# Reading a nanobody interface, swap by swap

The target is a heterokaryon incompatibility domain-containing protein from leotiomyceta fungi, possibly just one domain of it. Its site combines loops with neighbouring strands and mixes hydrophobic, polar and charged side chains.

Target sequence: MSFKYDTLDPNQRQIRLLSIHRSIVGRGPIHCSLHTVSLDDSPEFEAISYVWGTEDATEHIFLDGNAFYVKPNVAKALYQLRRKSRRRIVWVDTICINQCDIDERNTQVPLMATIYTTAD

The binder, a 126-residue nanobody, starts as: QVQLVESGGGSVQAGGSLRLSCAASGNISSIGQIGWFRQAPGKEREGVAALLWSNGNTYYADSVKGRFTVSLDNAKNTVYLQMNSLKPEDTALYYCAALVIPESSSPSLLGEDFYWGQGTQVTVSA

Folding the sequences together gives this model.
């Protein structure tokens, strides 16, 4: 099975948040899950703003149990967040937005200022 | 929701072996990871070995890699920790732990919970 995004309802100001799972051993592979929330529900999360570079998405994480490929800088950021942060709920545009869905991108990009100002 | 019952602890001389068991029951389908933590007196609890329930992949702390093996008997829903070449520094209270991933419809977004066994003592004498 491969990972597949659920549909977002732009009329409800929905976004996806990434939950970075704890690890028993602490250095195991990154496991995450996506959760649809409304910005109107005042969710608590940290927004990640990185310059991801031009490298190919050659690193994999497990997203909802499926291999999901990310850029190496994204993987490094997730490993750091898993180790350092008690709050492991984040927004990361390359994961939380379905980058292959142009209609979704068009509705999510206008929300980005609100996402960054709503974030902790 | 998930219950874990441990057994197999005891005392052994350095270089010896022990096998811990952890029988899981309840909502087994919600388990994402299962494995073992240990806590020595005066130290923080540390993860030792883990197994992904879905595919059986295993992961180990550097301090035990090559000496400990975690495995799963799906028919019995029982996870084992085979501990070989035991050292005095392996002396600790060993806990079975399950990381439960709530279903996507759960209202709790932070919904990862550890479920813990009661702990079983392992003592390794010089």
């Amino acid at each position: 099975m491969s990972f597949k995004y659920d549909t977002l309802d732009p009329n409800q100001r929905q976004i996806r948040l990434l939950s970075i799972h704890r690890s028993i051993v602490g250095r195991g592979p990154i496991h995450c899950s996506l959760h649809t929330v409304s910005l109107d529900d005042s969710p608590e999360f940290e927004a990640i703003s990185y310059v991801w570079g031009t490298e190919d998405a050659t690193e994999h994480i497990f997203l909802d149990g499926n291999a999901f490929y990310v850029k190496p800088n994204v993987a490094k950021a997730l490993y750091q967040l898993r180790r350092k942060s008690r709050r492991r709920i984040v927004w990361v545009d390359t994961i939380c937005i379905n980058q292959c869905d142009i209609d979704e991108r068009n509705t999510q990009v206008p929300l980005m200022a609100t996402i960054y100002t709503t974030a902790d | 929701q998930v219950q874990l019952v441990e057994s197999g602890g005891g005392s052994v001389q350095a270089g010896g072996s022990l096998r811990l068991s952890c029988a899981a029951s309840g909502n087994i389908s919600s388990i994402g990871q299962i494995g073992w933590f240990r806590q020595a007196p005066g130290k923080e609890r540390e993860g030792v070995a883990a197994l992904l329930w879905s595919n059986g992949n295993t992961y180990y702390a550097d301090s035990v890699k090559g000496r400990f093996t975690v495995s799963l008997d799906n028919a019995k829903n029982t996870v084992y920790l085979q501990m070989n070449s035991l050292k005095p520094e392996d002396t600790a209270l060993y806990y079975c732990a399950a990381l439960v991933i709530p279903e996507s419809s759960s209202p709790s977004l932070l919904g990862e919970d550890f479920y813990w066994g009661q702990g079983t003592q392992v003592t390794v004498s010089a």

Every structure and outcome here is computed, and none is measured. Numbering runs sequentially along each chain, without an antibody scheme. Swaps always change the binder, and each design is compared with the baseline, the best design so far.

## 1. Q33N, Y59F and L110Y

Binder Gln33 hydrogen-bonds to the backbone of target Ile24, while Tyr59 and Leu110 rest on target Pro29 and Ile89, respectively. How is binding expected to respond to these swaps?

It is likely impaired. No reliable pose emerges, so no single swap can be blamed.

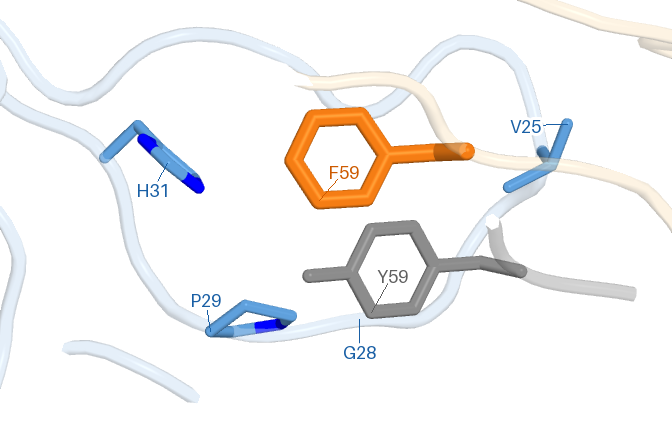
Y59F near target Val25, Gly28, Pro29 and His31, with the old side chain gray, the new one orange and target residues blue. Only one of the repeated predictions is pictured each time, with dashes for its possible hydrogen bonds; the discussion ignores those that don't recur across predictions.

## 2. L109N

Leu109, in the binder's CDR3 loop, lies against target His35 and Val37. If I introduce L109N, does predicted binding go down?

No, it holds about steady, and the baseline stays. The pose is uncertain, so contacts cannot explain this tolerance.

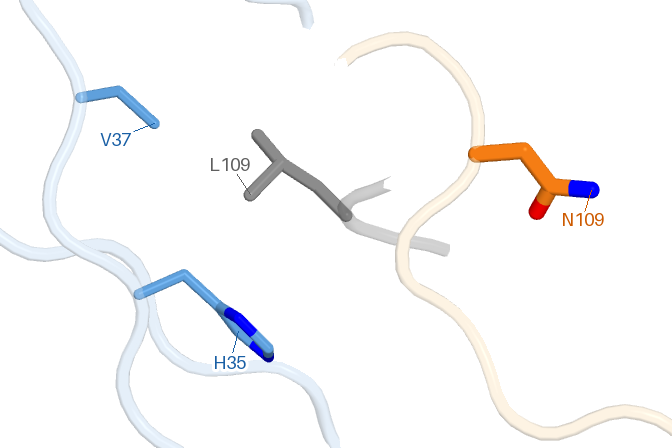
L109N overlaid on the earlier pose, beside target His35 and Val37.

## 3. Q33L

Gln33, in CDR1, bonds to the backbone of target Ile24. Should Q33L count as a predicted gain in binding?

No, it is a predicted loss, with no dependable pose. Leucine's side chain cannot form that hydrogen bond, a plausible cause.

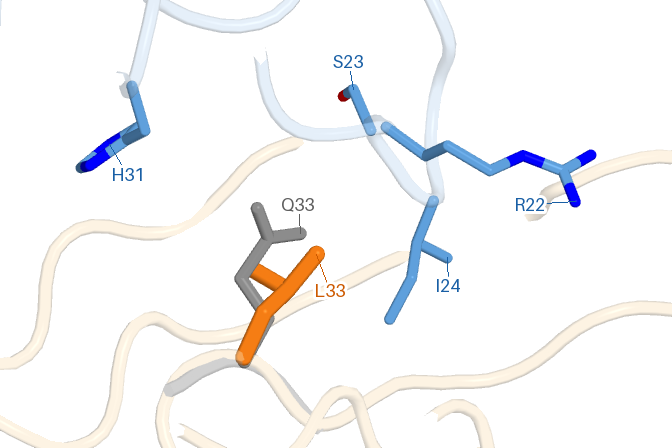
Q33L overlaid on the earlier pose, near target Ser23, Ile24 and His31.

## 4. I101L

Ile101 in CDR3 leans on target His21. What is the expected effect of I101L?

Binding is likely comparable, and the swap is not kept. Leucine still meets His21, suggesting that either hydrophobic shape serves, although binder Leu110 loses target Ile89.

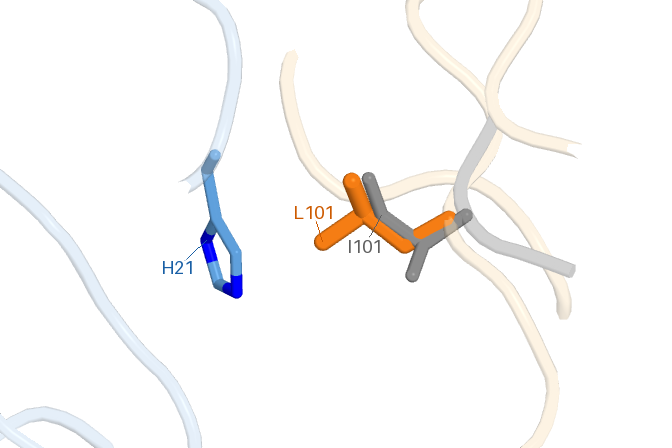
I101L beside target His21, with the old binder overlaid on the new pose.

## 5. L99I

Leu99 in CDR3 only grazes target Arg22. If I introduce L99I, does modelled binding fall?

No, it stays about level. Isoleucine nestles against target Arg22, Ser23 and Ile24, but the added contact brings no clear benefit, and Leu99 remains.

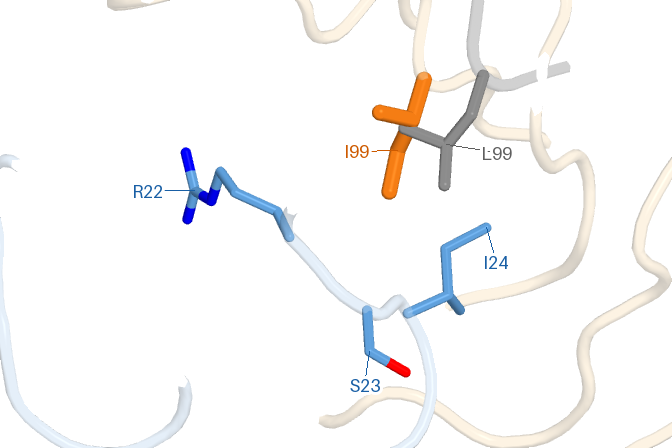
L99I with target Arg22, Ser23 and Ile24.

## 6. Q33E, L52I and S108D

Binder Gln33 bonds to target Ile24, Leu52 in CDR2 meets target His31, and Ser108 in CDR3 has no steady partner. Is this a gain-of-binding design?

Yes, it is predicted to gain and becomes the baseline. Glu33 keeps the backbone bond and also presses on Ile24, Ile52 meets target Pro29, and Asp108 brushes target His35 and Arg87.

Elsewhere, binder Leu99 reaches target His31, Ile101 reaches target Asp64, and Glu112 forms a salt bridge with target Arg22, while Leu110 leaves target Ile89. Added negative charge may suit this arginine-rich site, but no swap earns the credit alone.

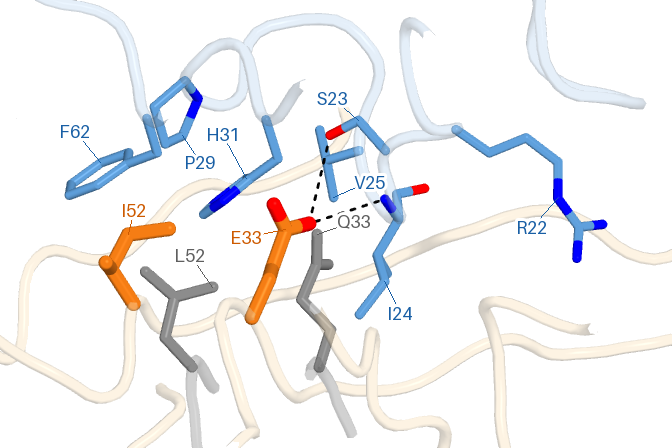
Q33E and L52I among target Ile24, Pro29, His31 and Phe62.

## 7. Y59W

Tyr59 in CDR2 now lies along target Arg27, Gly28 and Pro29. How should Y59W compare with the baseline?

Binding is likely much impaired, and no trustworthy pose is found. Tryptophan's double ring may be too bulky against this loop.

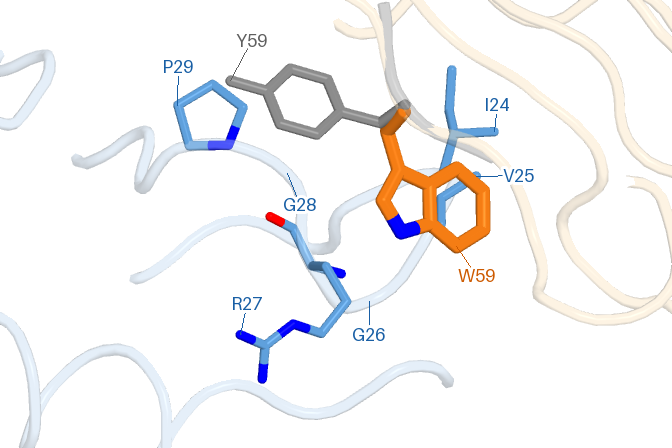
Y59W overlaid on the earlier pose, along target Ile24 to Pro29.

## 8. E112D

Glu112 in CDR3 pairs with target Arg22. If I shorten it with E112D, does predicted binding go down?

No, it goes up, and the swap is kept. Asp112 retains the salt bridge, binder Pro102 gains target His21, and binder Ser106 loses a backbone hydrogen bond to target His35. The shorter acid may hold the charge pair with less flexibility.

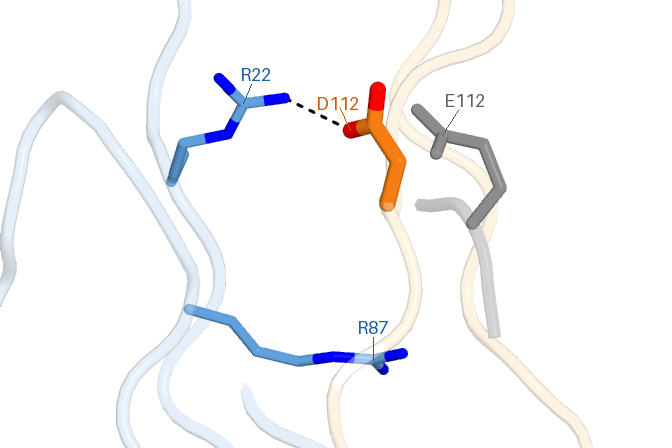
E112D with target Arg22 and Arg87.

## 9. A50Y, L109I and F114W

Ala50 in CDR2 touches target Ile24. In CDR3, Leu109 meets target His35 and Ile89, and Phe114 meets target Arg22 and Ile24. Do these swaps make a gain-of-binding design?

No, predicted binding falls sharply, leaving no credible pose. Two enlarged side chains may crowd Ile24, though the swaps are not separated.

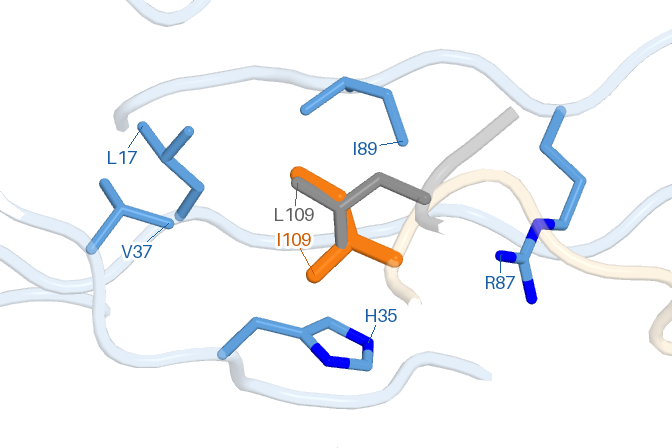
L109I near target His35, Val37, Arg87 and Ile89.

## 10. E33T, S104T and F114L

Binder Glu33 hydrogen-bonds to target Ile24 and His31. Ser104 in CDR3 skims target Asp6 and Leu34 to Thr36, while Phe114 covers target Arg22 and Ile24. What outcome is expected from swapping all three?

Binding is likely severely impaired, and the pose is unresolved. Shrinking two partners of Ile24 could be responsible, but neither is tested alone here.

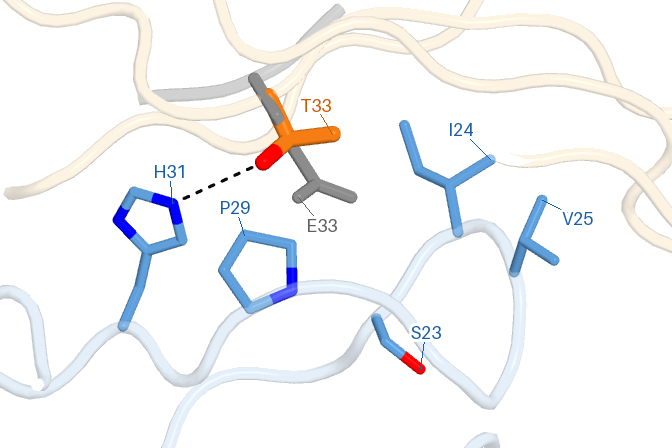
E33T near target Ile24, Pro29 and His31.

## 11. S104Y

Binder Ser104 makes only glancing contact with target Asp6 and Leu34 to Thr36. If I introduce S104Y, does computed binding drop?

Yes, steeply. Tyrosine scarcely reaches target His35, and the pose shifts. Binder Glu33, Ile52 and Tyr59 lose target His31, Phe62 and Val25, respectively, suggesting that the ring does not fit the earlier arrangement.

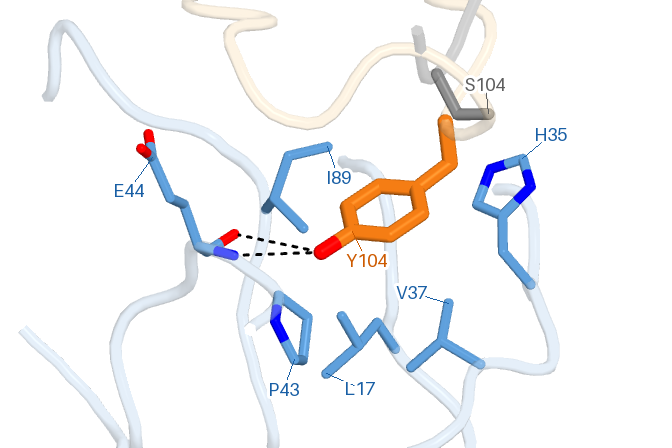
S104Y near target His35, Val37 and Ile89, with the old binder overlaid on the new pose.

## 12. A50K, S54F and A97V

Binder Ala50 sits against target Ile24, which Ala97 in CDR3 just brushes, and Ser54 in CDR2 grazes target Phe62. Should this design count as a gain?

No, the predicted effect is about neutral, and the baseline stands. Lys50 lies against target Ile24 and Val25 and hydrogen-bonds to target Ser23 and the Arg27 backbone. Phe54 settles on Phe62, and Val97 on Ile24. These richer contacts do not explain the flat result.

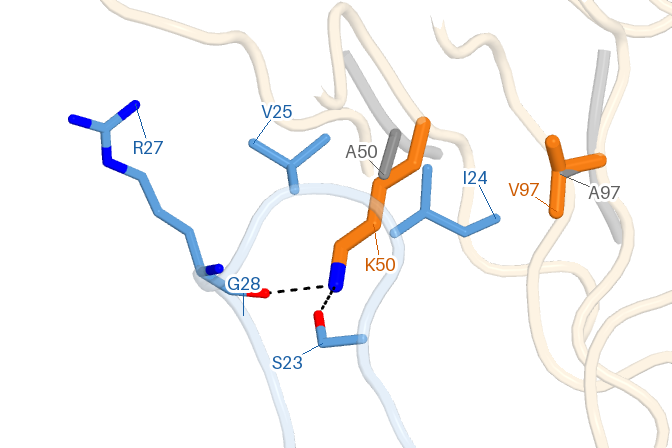
A50K and A97V with target Ser23, Ile24, Val25 and Arg27.

## 13. E33R

Binder Glu33 bonds to target His31 and the Ile24 backbone. What is expected when E33R reverses its charge?

Binding is likely far weaker, with no convincing pose. Arginine is probably too long here, and its positive charge may suit the basic loop poorly.

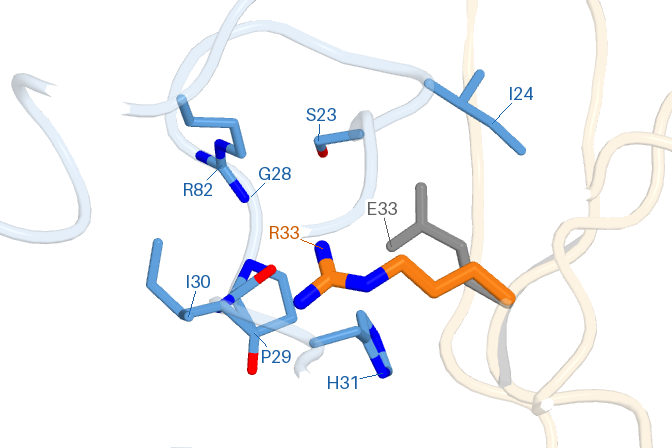
E33R overlaid on the earlier pose, near target Ile24, Pro29 and His31.

## 14. E33D, I52R and D108P

Binder Glu33 holds target Ile24 and His31, Ile52 meets target Pro29 and Phe62, and Asp108 makes a backbone hydrogen bond to target Arg87. If I swap all three, does predicted binding go down?

Yes, by a wide margin. Asp33 hardly reaches Ile24, Arg52 bonds to His31 and rests on Phe62, and Pro108 meets target His35. Binder positions 108 and 111 lose their backbone bonds to Arg87. Aspartate's short reach and proline's missing amide hydrogen may both contribute.

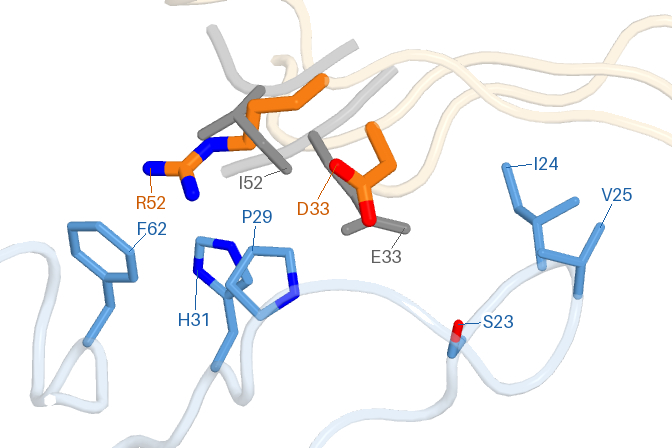
E33D and I52R among target Ile24, Pro29, His31 and Phe62.

## 15. D113Y

Asp113 in CDR3 hydrogen-bonds to target His21 and forms a salt bridge with target Arg22. Is D113Y a gain-of-binding swap?

No, it is predicted to lose binding. Tyrosine lies against target His21 and Arg87 but makes neither polar link, and packing apparently cannot compensate.

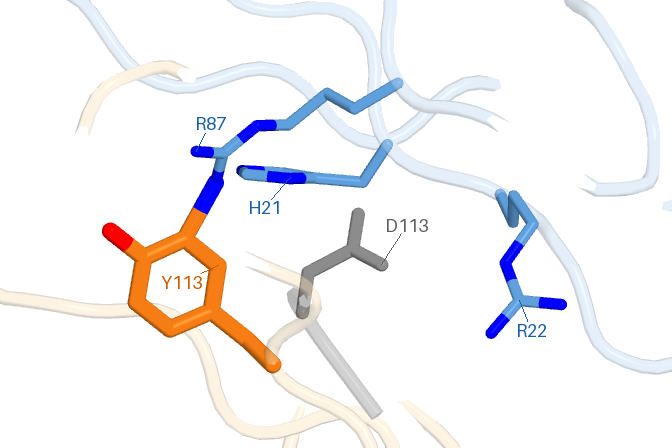
D113Y with target His21, Arg22 and Arg87.

## 16. F114N

Binder Phe114 spans target Arg22 and Ile24. How is F114N expected to fare?

Binding is likely greatly impaired, and the binder cannot be placed reliably. A small polar amide probably cannot replace the ring's broad hydrophobic face.

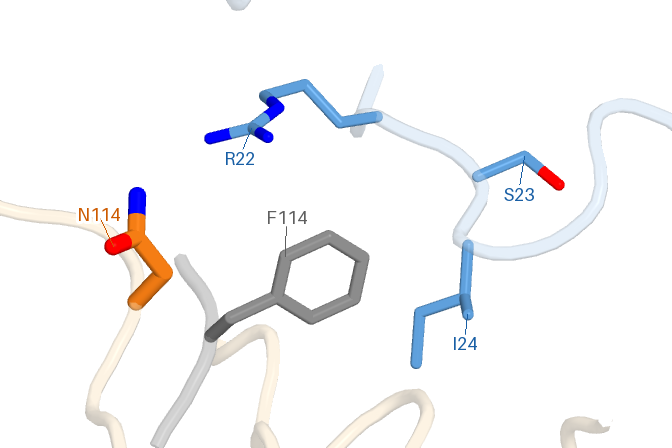
F114N with target Arg22, Ser23 and Ile24.

## 17. L110Y

Leu110 in CDR3 now only brushes target Arg87. If I introduce L110Y, does modelled binding go down?

No, it rises, and this design becomes the baseline. Tyr110 rests on target Glu44 and Ile89 and hydrogen-bonds to the Glu44 backbone, a double role that seems to suit a hydroxyl-tipped ring. Binder Asp113 gains a salt bridge to Arg87, though Glu33 and Asp108 lose their bonds to target His31 and Arg87.

This swap also appears in design 1, where its companions or the earlier background may have masked its value.

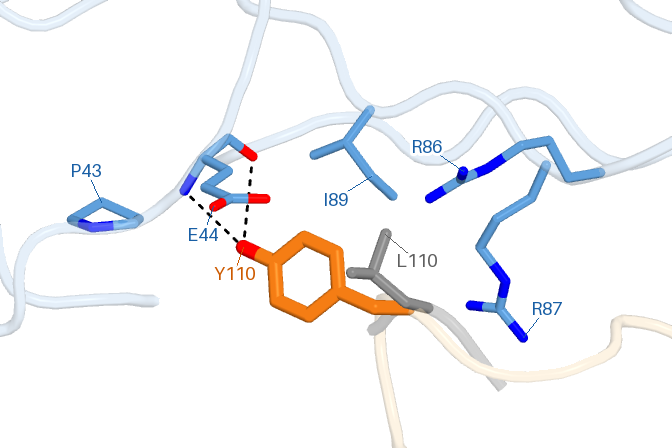
L110Y with target Pro43, Glu44, Arg87 and Ile89.

## 18. L99F

Binder Leu99 lies against target His21 and His31. Should L99F be considered a gain?

No, predicted binding falls heavily, and leucine stays. Phenylalanine touches both histidines and contacts even appear elsewhere, so the contacts leave this loss unexplained.

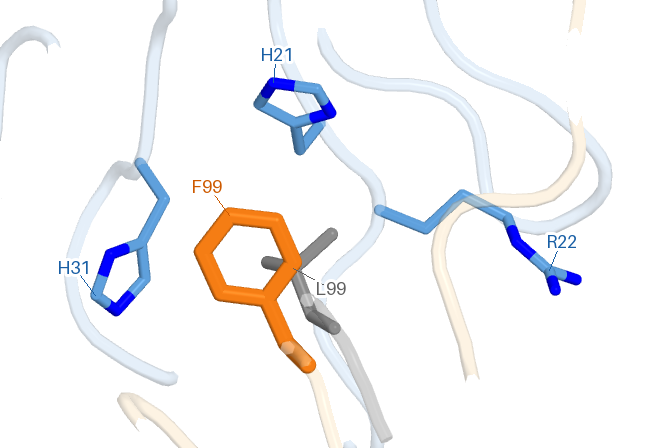
L99F with target His21, Arg22 and His31.

## What the target wants

Design 17 is the best overall, carrying Q33E, L52I, S108D, L110Y and E112D. It is predicted to bind far better than the start, with moderate confidence in its modelled interface.

Its sequence is: QVQLVESGGGSVQAGGSLRLSCAASGNISSIGEIGWFRQAPGKEREGVAALIWSNGNTYYADSVKGRFTVSLDNAKNTVYLQMNSLKPEDTALYYCAALVIPESSSPDLYGDDFYWGQGTQVTVSA

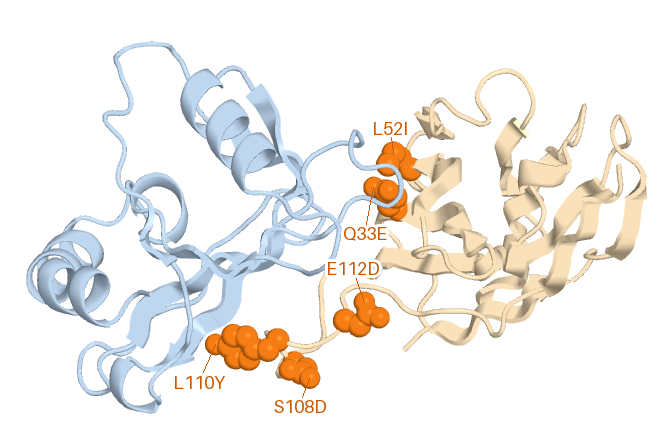
The whole final complex, with the target pale blue, the binder pale orange and side chains that differ from the start as orange spheres.

The predictions favor surrounding target Ile24 with binder Glu33, Ala50, Phe114 and framework Phe37. Position 33 appears to need a hydrogen-bonding side chain of glutamate's or glutamine's length, and position 114 a hydrophobic ring. Binder Ile52 and Tyr59 cover target Pro29, while aliphatic Leu99 and Ile101 meet target His21 and His31.

They also favor acids facing the target's arginines: binder Asp112 at Arg22, Glu103 and Asp113 at Arg87, and framework Asp62 at Arg27. Binder Tyr110 extends the interface to target Glu44 and Ile89.

They disfavor leucine or arginine at binder position 33, tryptophan at 59, phenylalanine at 99, tyrosine at 104 or 113, and asparagine at 114. Extra contacts alone do not ensure better predicted binding, and matching each side chain's size and chemistry to its spot appears to matter more.